The target is an SMI1/KNR4 family protein from Bacteroidota.

Target sequence: MIDMKLEQIVTSLEISKKIKEINFCKKSIFSYYRNSLGSIYVAETNLKSNEDDFVCFCYTFSELLSFLPYSLDVNSDTYVADGRTYRKIGKSDYAILDFIKIDEDDYVVKYAYEGSVIAFRQNSQGEYCNLLQFGKTEMDCLANIMLLLIEEEKM

Starting minibinder sequence: MIEITVDIDDATVTVRDGDKVTEKKLDLDDFKKEGKLQSVVVELPETGRKLQILVRRLKGGKVDVIMRYADKPQKALDPNDSARIVVEIIRKN

Modelled complex:
């Protein structure tokens, strides 16, 4: 029997702080707290007897998955060159959330047309940004794509 | 402009940057298995920067291609590099 710590099923402290910094509106059943000795730990949110300092919410895989849109109607760009096909997606197509475990501690998430053509957006500086993120845990991977979508005003 | 070509039938990944061409072979038997990821590492000629190209076969003969820097695999490609790279999937028949 493996002893599973709560820290292993929620977003890391680093990522959870980023979610707080953008004033994300959704609460979680878990939060990071700081005790009187300065140690940070995960516990259930809103325990009445908890006098330790609240740091930020942290999120489970299921919570994050529930926040993310299954599909996006996003601009994409493909084009046809002689003897080669680069997919142009302009009409009625949707980019679908695709989550992949590459290896232990190695995950990727993306929105892609037909599973293979990665959607992209222009950021506020006009740069093309693929809707693709990585993470060392499932939760951090999903949180990273959520943060990207919020920055690009897609959720 | 950098072209990356995945040949489904030959199980190869070709990187073309102008006149410079690099070809990497995938394991053909593993590539025939749906969902099995393989990777190759290529060097971008102008910068010397190394890309890891992860490839897997999907249903219906489609191919998933994921690219990242080999030295920083947890970071997405910079937008400027992303805009310079074009991916093509080809079939011989």
């Amino acid at each position: 029997m493996i002893d599973m710590k709560l820290e292993q099923i929620v977003t890391s402290l680093e990522i959870s702080k980023k979610i707080k910094e953008i004033n994300f509106c959704k609460k979680s059943i878990f939060s990071y707290y700081r005790n009187s000795l300065g140690s940070i730990y995960v516990a259930e949110t809103n325990l009445k007897s908890n006098e330790d300092d609240f740091v930020c919410f942290c999120y489970t895989f299921s919570e994050l998955l529930s926040f993310l849109p299954y599909s996006l109607d996003v601009n994409s760009d493909t084009y046809v060159a002689d003897g080669r096909t680069y997919r142009k997606i302009g009409k009625s197509d949707y980019a679908i959330l695709d989550f992949i475990k590459i290896d232990e501690d190695d995950y990727v998430v993306k929105y892609a047309y037909e599973g293979s053509v990665i959607a992209f957006r222009q950021n506020s500086q006009g740069e093309y940004c693929n809707l693709l993120q990585f993470g060392k845990t499932e939760m951090d991977c999903l949180a990273n794509i959520m943060l990207l979508l919020i920055e690009e005003e897609k959720m | 402009m950098i072209e990356i070509t995945v040949d489904i039938d030959d199980a190869t990944v070709t990187v073309r940057d102008g006149d410079k061409v690099t070809e990497k072979k995938l394991d053909l038997d593993d590539f025939k298995k749906e969902g099995k990821l393989q990777s190759v590492v290529v060097e971008l000629p102008e910068t010397g920067r190394k890309l890891q190209i992860l490839v897997r076969r999907l249903k219906g003969g489609k191919v998933d291609v994921i690219m990242r820097y080999a030295d920083k695999p947890q970071k997405a490609l910079d937008p400027n590099d992303s805009a310079r790279i074009v991916v093509e999937i080809i079939r011989k028949n």

All structures and binding effects described here are computed, not measured.

## Mutant 1: Ala76 to Ser

Ala76, in a binder loop, only grazes the target's Leu132 and Phe134. Serine here is predicted to be harmless but no improvement, so the starting sequence remains the working design. The serine forms a hydrogen bond to the backbone of Leu132, which may only repay the cost of taking these polar groups out of water.

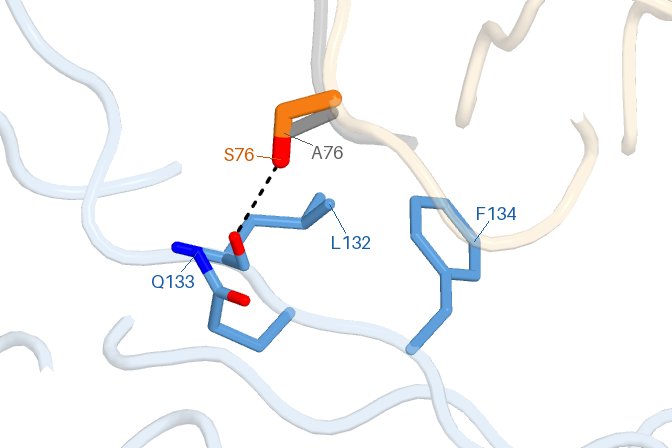
Ala76 to Ser, with the old side chain in gray, the new one in orange, and target residues Leu132, Gln133 and Phe134 in blue. Dashes in these pictures mark polar contacts in a single prediction; the description keeps to bonds found in a majority of the models.

## Mutant 2: Ile66 to Tyr

Ile66, on the binder's sixth strand, rests against target Lys110 and Phe134. The replacement is predicted to be very harmful and is dropped. The mutant cannot be placed reliably on the target, so its contacts are unknown. A long, rigid tyrosine may simply not fit where the compact isoleucine sits.

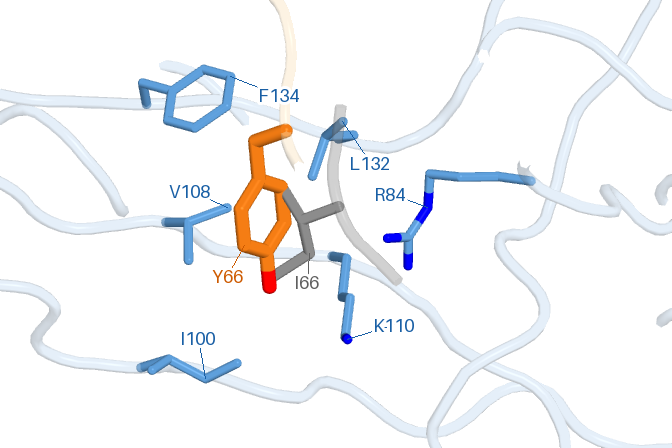
Ile66 to Tyr, with target Val108, Lys110, Leu132 and Phe134.

## Mutant 3: Asp64 to Asn

On the same binder strand, Asp64 forms a salt bridge with target Lys110 while lying near another negative charge, target Asp98. Asparagine is predicted to be very harmful, and aspartate stays. No dependable model of the complex emerges. Asparagine has nearly the same shape but no charge, which suggests that a precisely placed charge beside Lys110 outweighs any repulsion from Asp98.

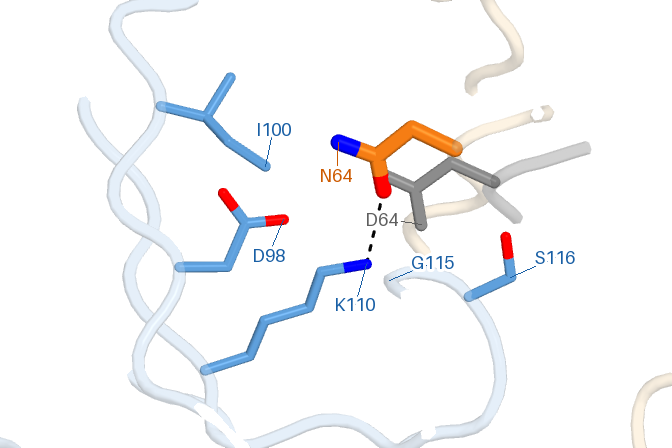
Asp64 to Asn, near target Asp98, Ile100 and Lys110.

## Mutant 4: Gln74 to Trp

From a binder loop, Gln74 hydrogen-bonds to target Asp106 and to the backbone of target Gly135 and Lys136, against which it also rests. This replacement is predicted to be harmful and is not kept. Tryptophan lies against the same residues but makes none of the hydrogen bonds. Extra bulk appears to be a poor substitute for polar pairing at this site.

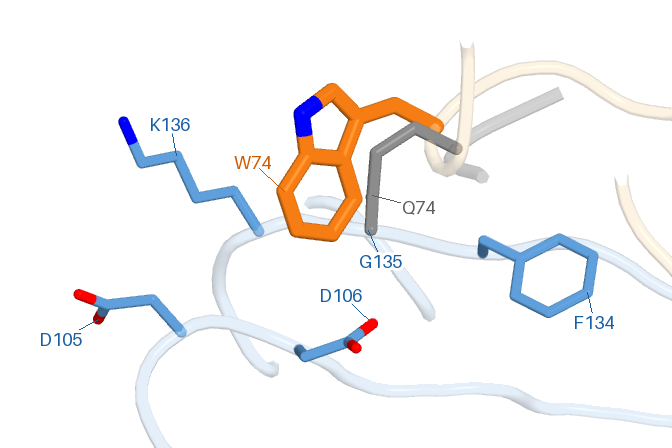
Gln74 to Trp, beside target Asp106, Gly135 and Lys136.

## Mutant 5: Asp64 to Leu

Binder Asp64, the partner of target Lys110, now gives way to a hydrophobic side chain. The predicted effect is very harmful, leaving the working design unchanged. With no trustworthy bound arrangement to inspect, a likely explanation is that leucine offers nothing to the charged target groups around it and may shield them from water.

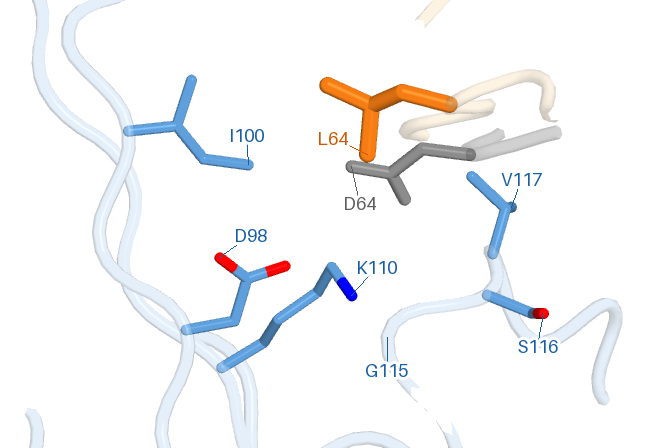
Asp64 to Leu, with target Asp98, Lys110, Gly115 and Ser116.

## Mutant 6: Ala83 to Asn

Ala83, in the binder's second helix, has no consistent contact with the target. Asparagine is predicted to be helpful and joins the working design. It makes only light contact with target Tyr79 and Tyr128, while binder Val86 newly settles against target Arg84. The benefit may come from a small adjustment of this whole region more than from the asparagine's own contacts.

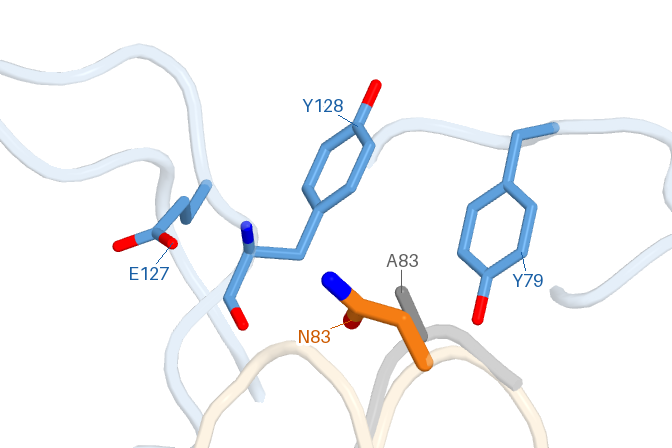
Ala83 to Asn, near target Tyr79, Glu127 and Tyr128.

## Mutant 7: Met1 to His

Met1, at the binder's amino terminus, lies against Ala81 and Asp82 of the target. Histidine is predicted to be harmless, though without benefit, and is not adopted. It makes no lasting target contact, and a salt bridge between binder Glu88 and target Arg84 disappears. Both that bridge and the methionine's contacts therefore seem to contribute little.

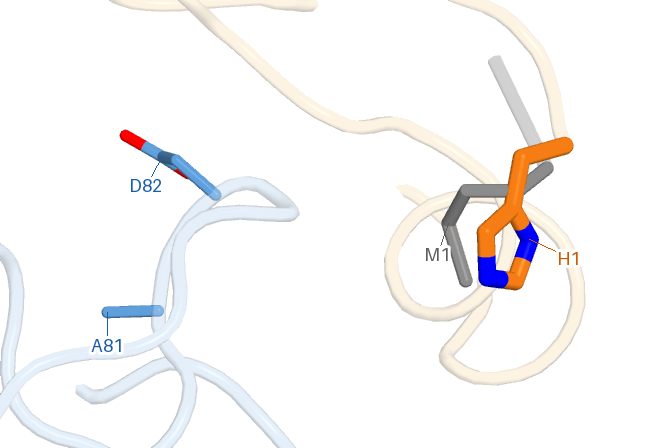
Met1 to His, with target Ala81 and Asp82.

## Mutant 8: Asp64 to Thr

A small, neutral, polar residue takes the place of binder Asp64 and its salt bridge to target Lys110. The mutant is set aside, because the change is predicted to be very harmful. Threonine hydrogen-bonds to Lys110 and to the backbone of target Gly115, and binder Val63 gains a backbone hydrogen bond to target Ser116. However, binder Arg56 also loses its salt bridge to target Asp98. The new hydrogen bonds apparently cannot make up for the disrupted charge network.

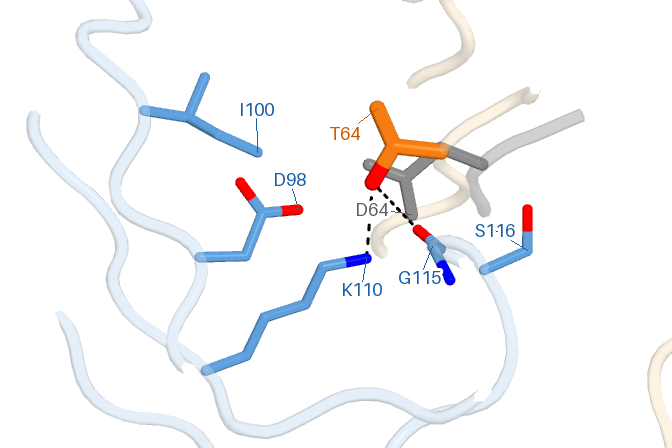
Asp64 to Thr, among target Asp98, Lys110, Gly115 and Ser116.

## Mutant 9: Arg68 to Val

Arg68, on the binder's sixth strand, makes a salt bridge with target Asp106 and leans on target Phe134. Valine is predicted to be very harmful, so arginine is retained. The model leaves the mutant's placement uncertain. Short and uncharged, valine cannot form the bridge and probably lacks the reach to cover the aromatic ring.

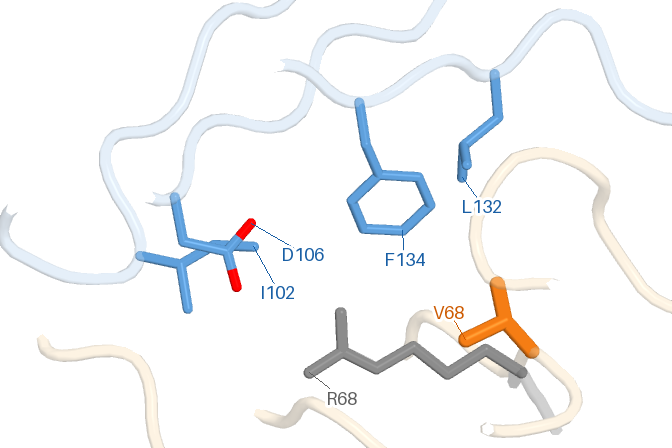
Arg68 to Val, with target Ile102, Asp106, Leu132 and Phe134.

## Mutant 10: Asp64 to Glu

This replacement keeps the negative charge that binder Asp64 presents to target Lys110 and lengthens the side chain by one carbon. It is predicted to be very harmful and is discarded. Glutamate still forms the salt bridge and lies against Lys110, but the binder shifts, and its Gln74 loses its hold on target Asp106 and Gly135. Charge alone is evidently not enough: accommodating the longer side chain may pull other parts of the interface out of register.

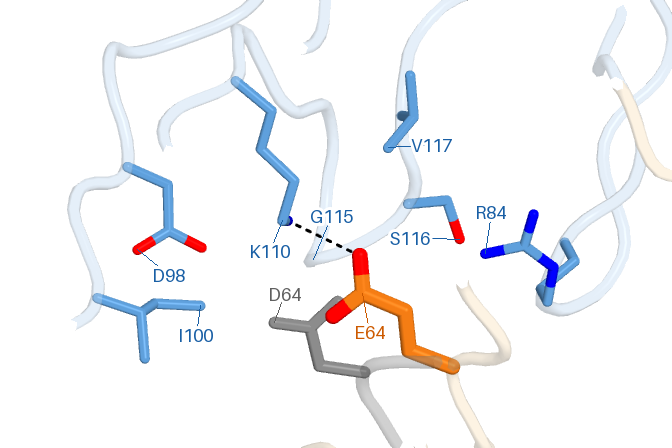
Asp64 to Glu, near target Asp98, Ile100 and Lys110.

## Mutant 11: Arg56 to Gln

On the binder's fifth strand, Arg56 forms a salt bridge with target Asp98 and rests on target Ile100. The prediction for glutamine is very harmful, and the working design stands. The bridge is gone and only a faint contact with Ile100 remains, suggesting that arginine's charge and reach both matter.

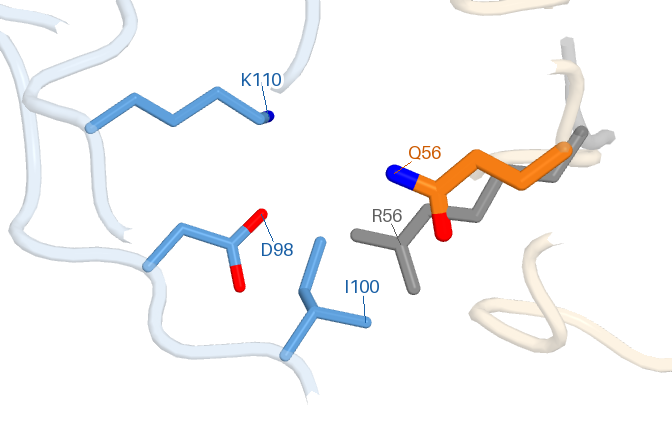
Arg56 to Gln, beside target Asp98, Ile100 and Lys110.

## Mutant 12: Met1 to Lys

Binder Met1, which touches target Ala81 and Asp82, is exchanged for a positively charged residue. Lysine is predicted to be harmless, with no advantage, so methionine stays. The lysine just brushes target Arg84. Elsewhere, binder Asn83 gains a hydrogen bond to target Tyr86, and binder Leu58 loses contact with target Gly115. These changes may cancel, and, as with histidine, the terminal side chain seems unimportant.

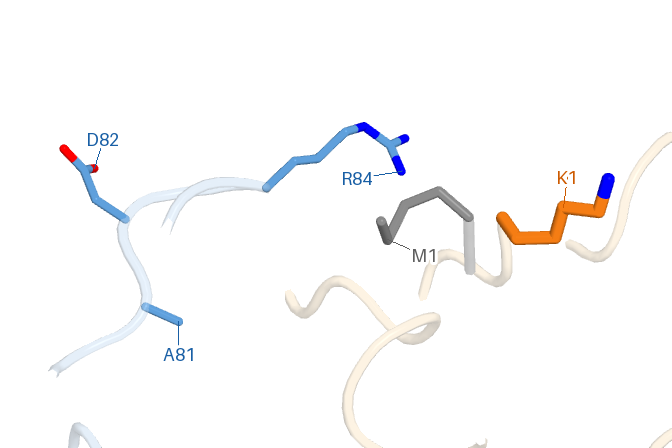
Met1 to Lys, with target Ala81, Asp82 and Arg84.

## Mutant 13: Val86 to Asn

In the working design, Val86 on the binder's seventh strand sits against target Arg84 and Tyr86. The replacement is predicted to be helpful and is carried forward alongside Asn83. Asn86 only skims target Gly83, while binder Ile66 gains contact with target Leu132. The local contacts do not explain the improvement, though releasing this spot may let the sixth strand seat more closely.

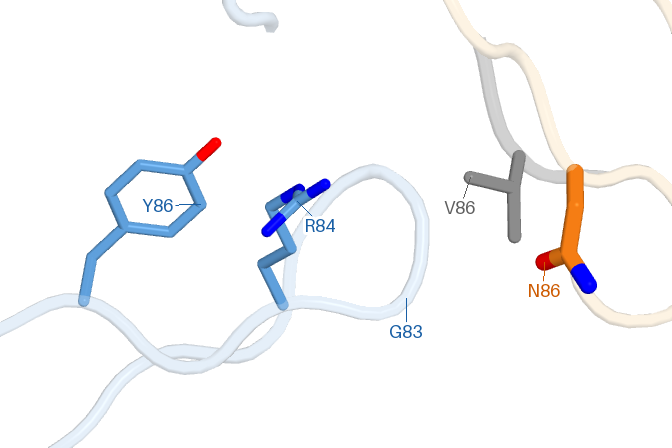
Val86 to Asn, near target Gly83, Arg84 and Tyr86.

## Mutant 14: Arg56 to Tyr

Binder Arg56 pairs with target Asp98 and covers target Ile100, and it now also lies near the like charge of target Lys110. Tyrosine is predicted to be very harmful and is rejected. No reliable complex is obtained. Like glutamine, tyrosine lacks a positive charge for Asp98, and its ring apparently cannot compensate.

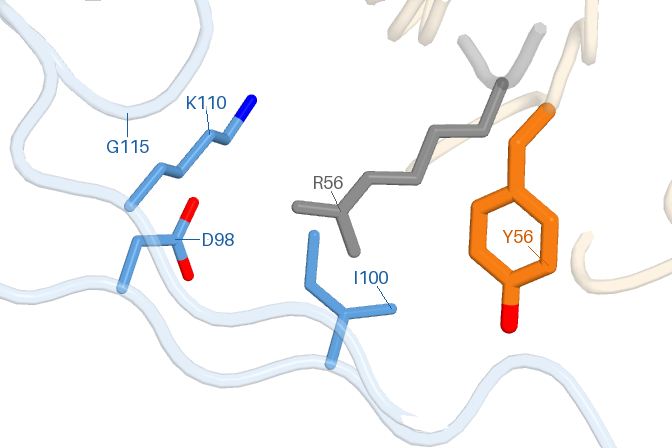
Arg56 to Tyr, with target Asp98, Ile100, Lys110 and Gly115.

## Mutant 15: Pro73 to Leu

Pro73, in a binder loop, makes only glancing contact with target Phe134. Leucine here is predicted to be harmful, so proline remains. The leucine finds no stable partner. Although binder Asp64 gains contact with target Ser116, binder Leu37 parts from target Ile102, and binder Gln74 loses its hydrogen bonds to target Asp106 and Gly135. Proline's rigid backbone probably holds the neighboring glutamine in position.

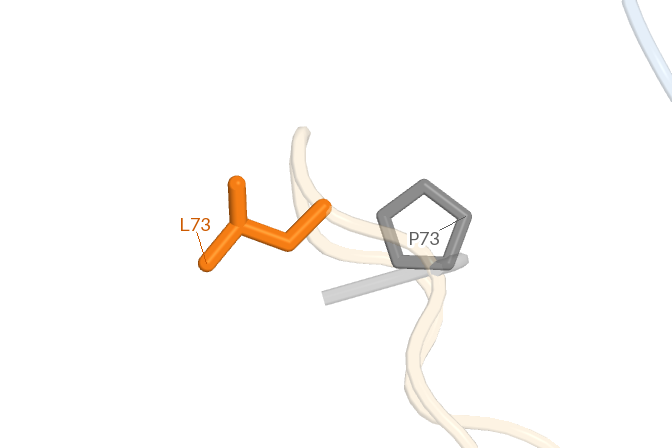
Pro73 to Leu, with the old binder overlaid on the new pose and no target residue near enough to draw.

## What this target wants from a binder

The best design carries Ala83 to Asn and Val86 to Asn. It is predicted to be a large improvement on the start, with a confidently modelled interface.

Final sequence: MIEITVDIDDATVTVRDGDKVTEKKLDLDDFKKEGKLQSVVVELPETGRKLQILVRRLKGGKVDVIMRYADKPQKALDPNDSNRINVEIIRKN

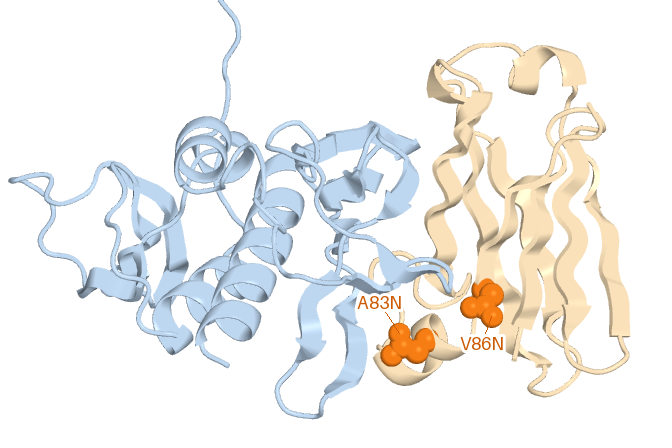
The final complex, with the target in pale blue, the binder in pale orange, and the side chains from Ala83 to Asn and Val86 to Asn as orange spheres.

The predictions favor accurately placed charges on the binder's fifth and sixth strands: long, positive Arg56 and Arg68 for target Asp98 and Asp106, and short, negative Asp64 for target Lys110. Among them, they favor a compact hydrophobic residue, binder Ile66, against target Val108, Lys110, Leu132 and Phe134. In the adjoining binder loop, they favor hydrogen-bonding Gln74, probably braced by Pro73.

Binder Leu37 and Leu54 also cover target Ile102, and binder Lys62 pairs with target Glu114, but no mutant tests these positions. The predicted gains come from asparagines at binder positions 83 and 86, where direct contact is light, while positions 1 and 76 tolerate the replacements tried.

The predictions argue against neutralizing either arginine, changing the charge or length of Asp64, putting a bulky aromatic at binder position 66 or 74, or exchanging Pro73 for leucine.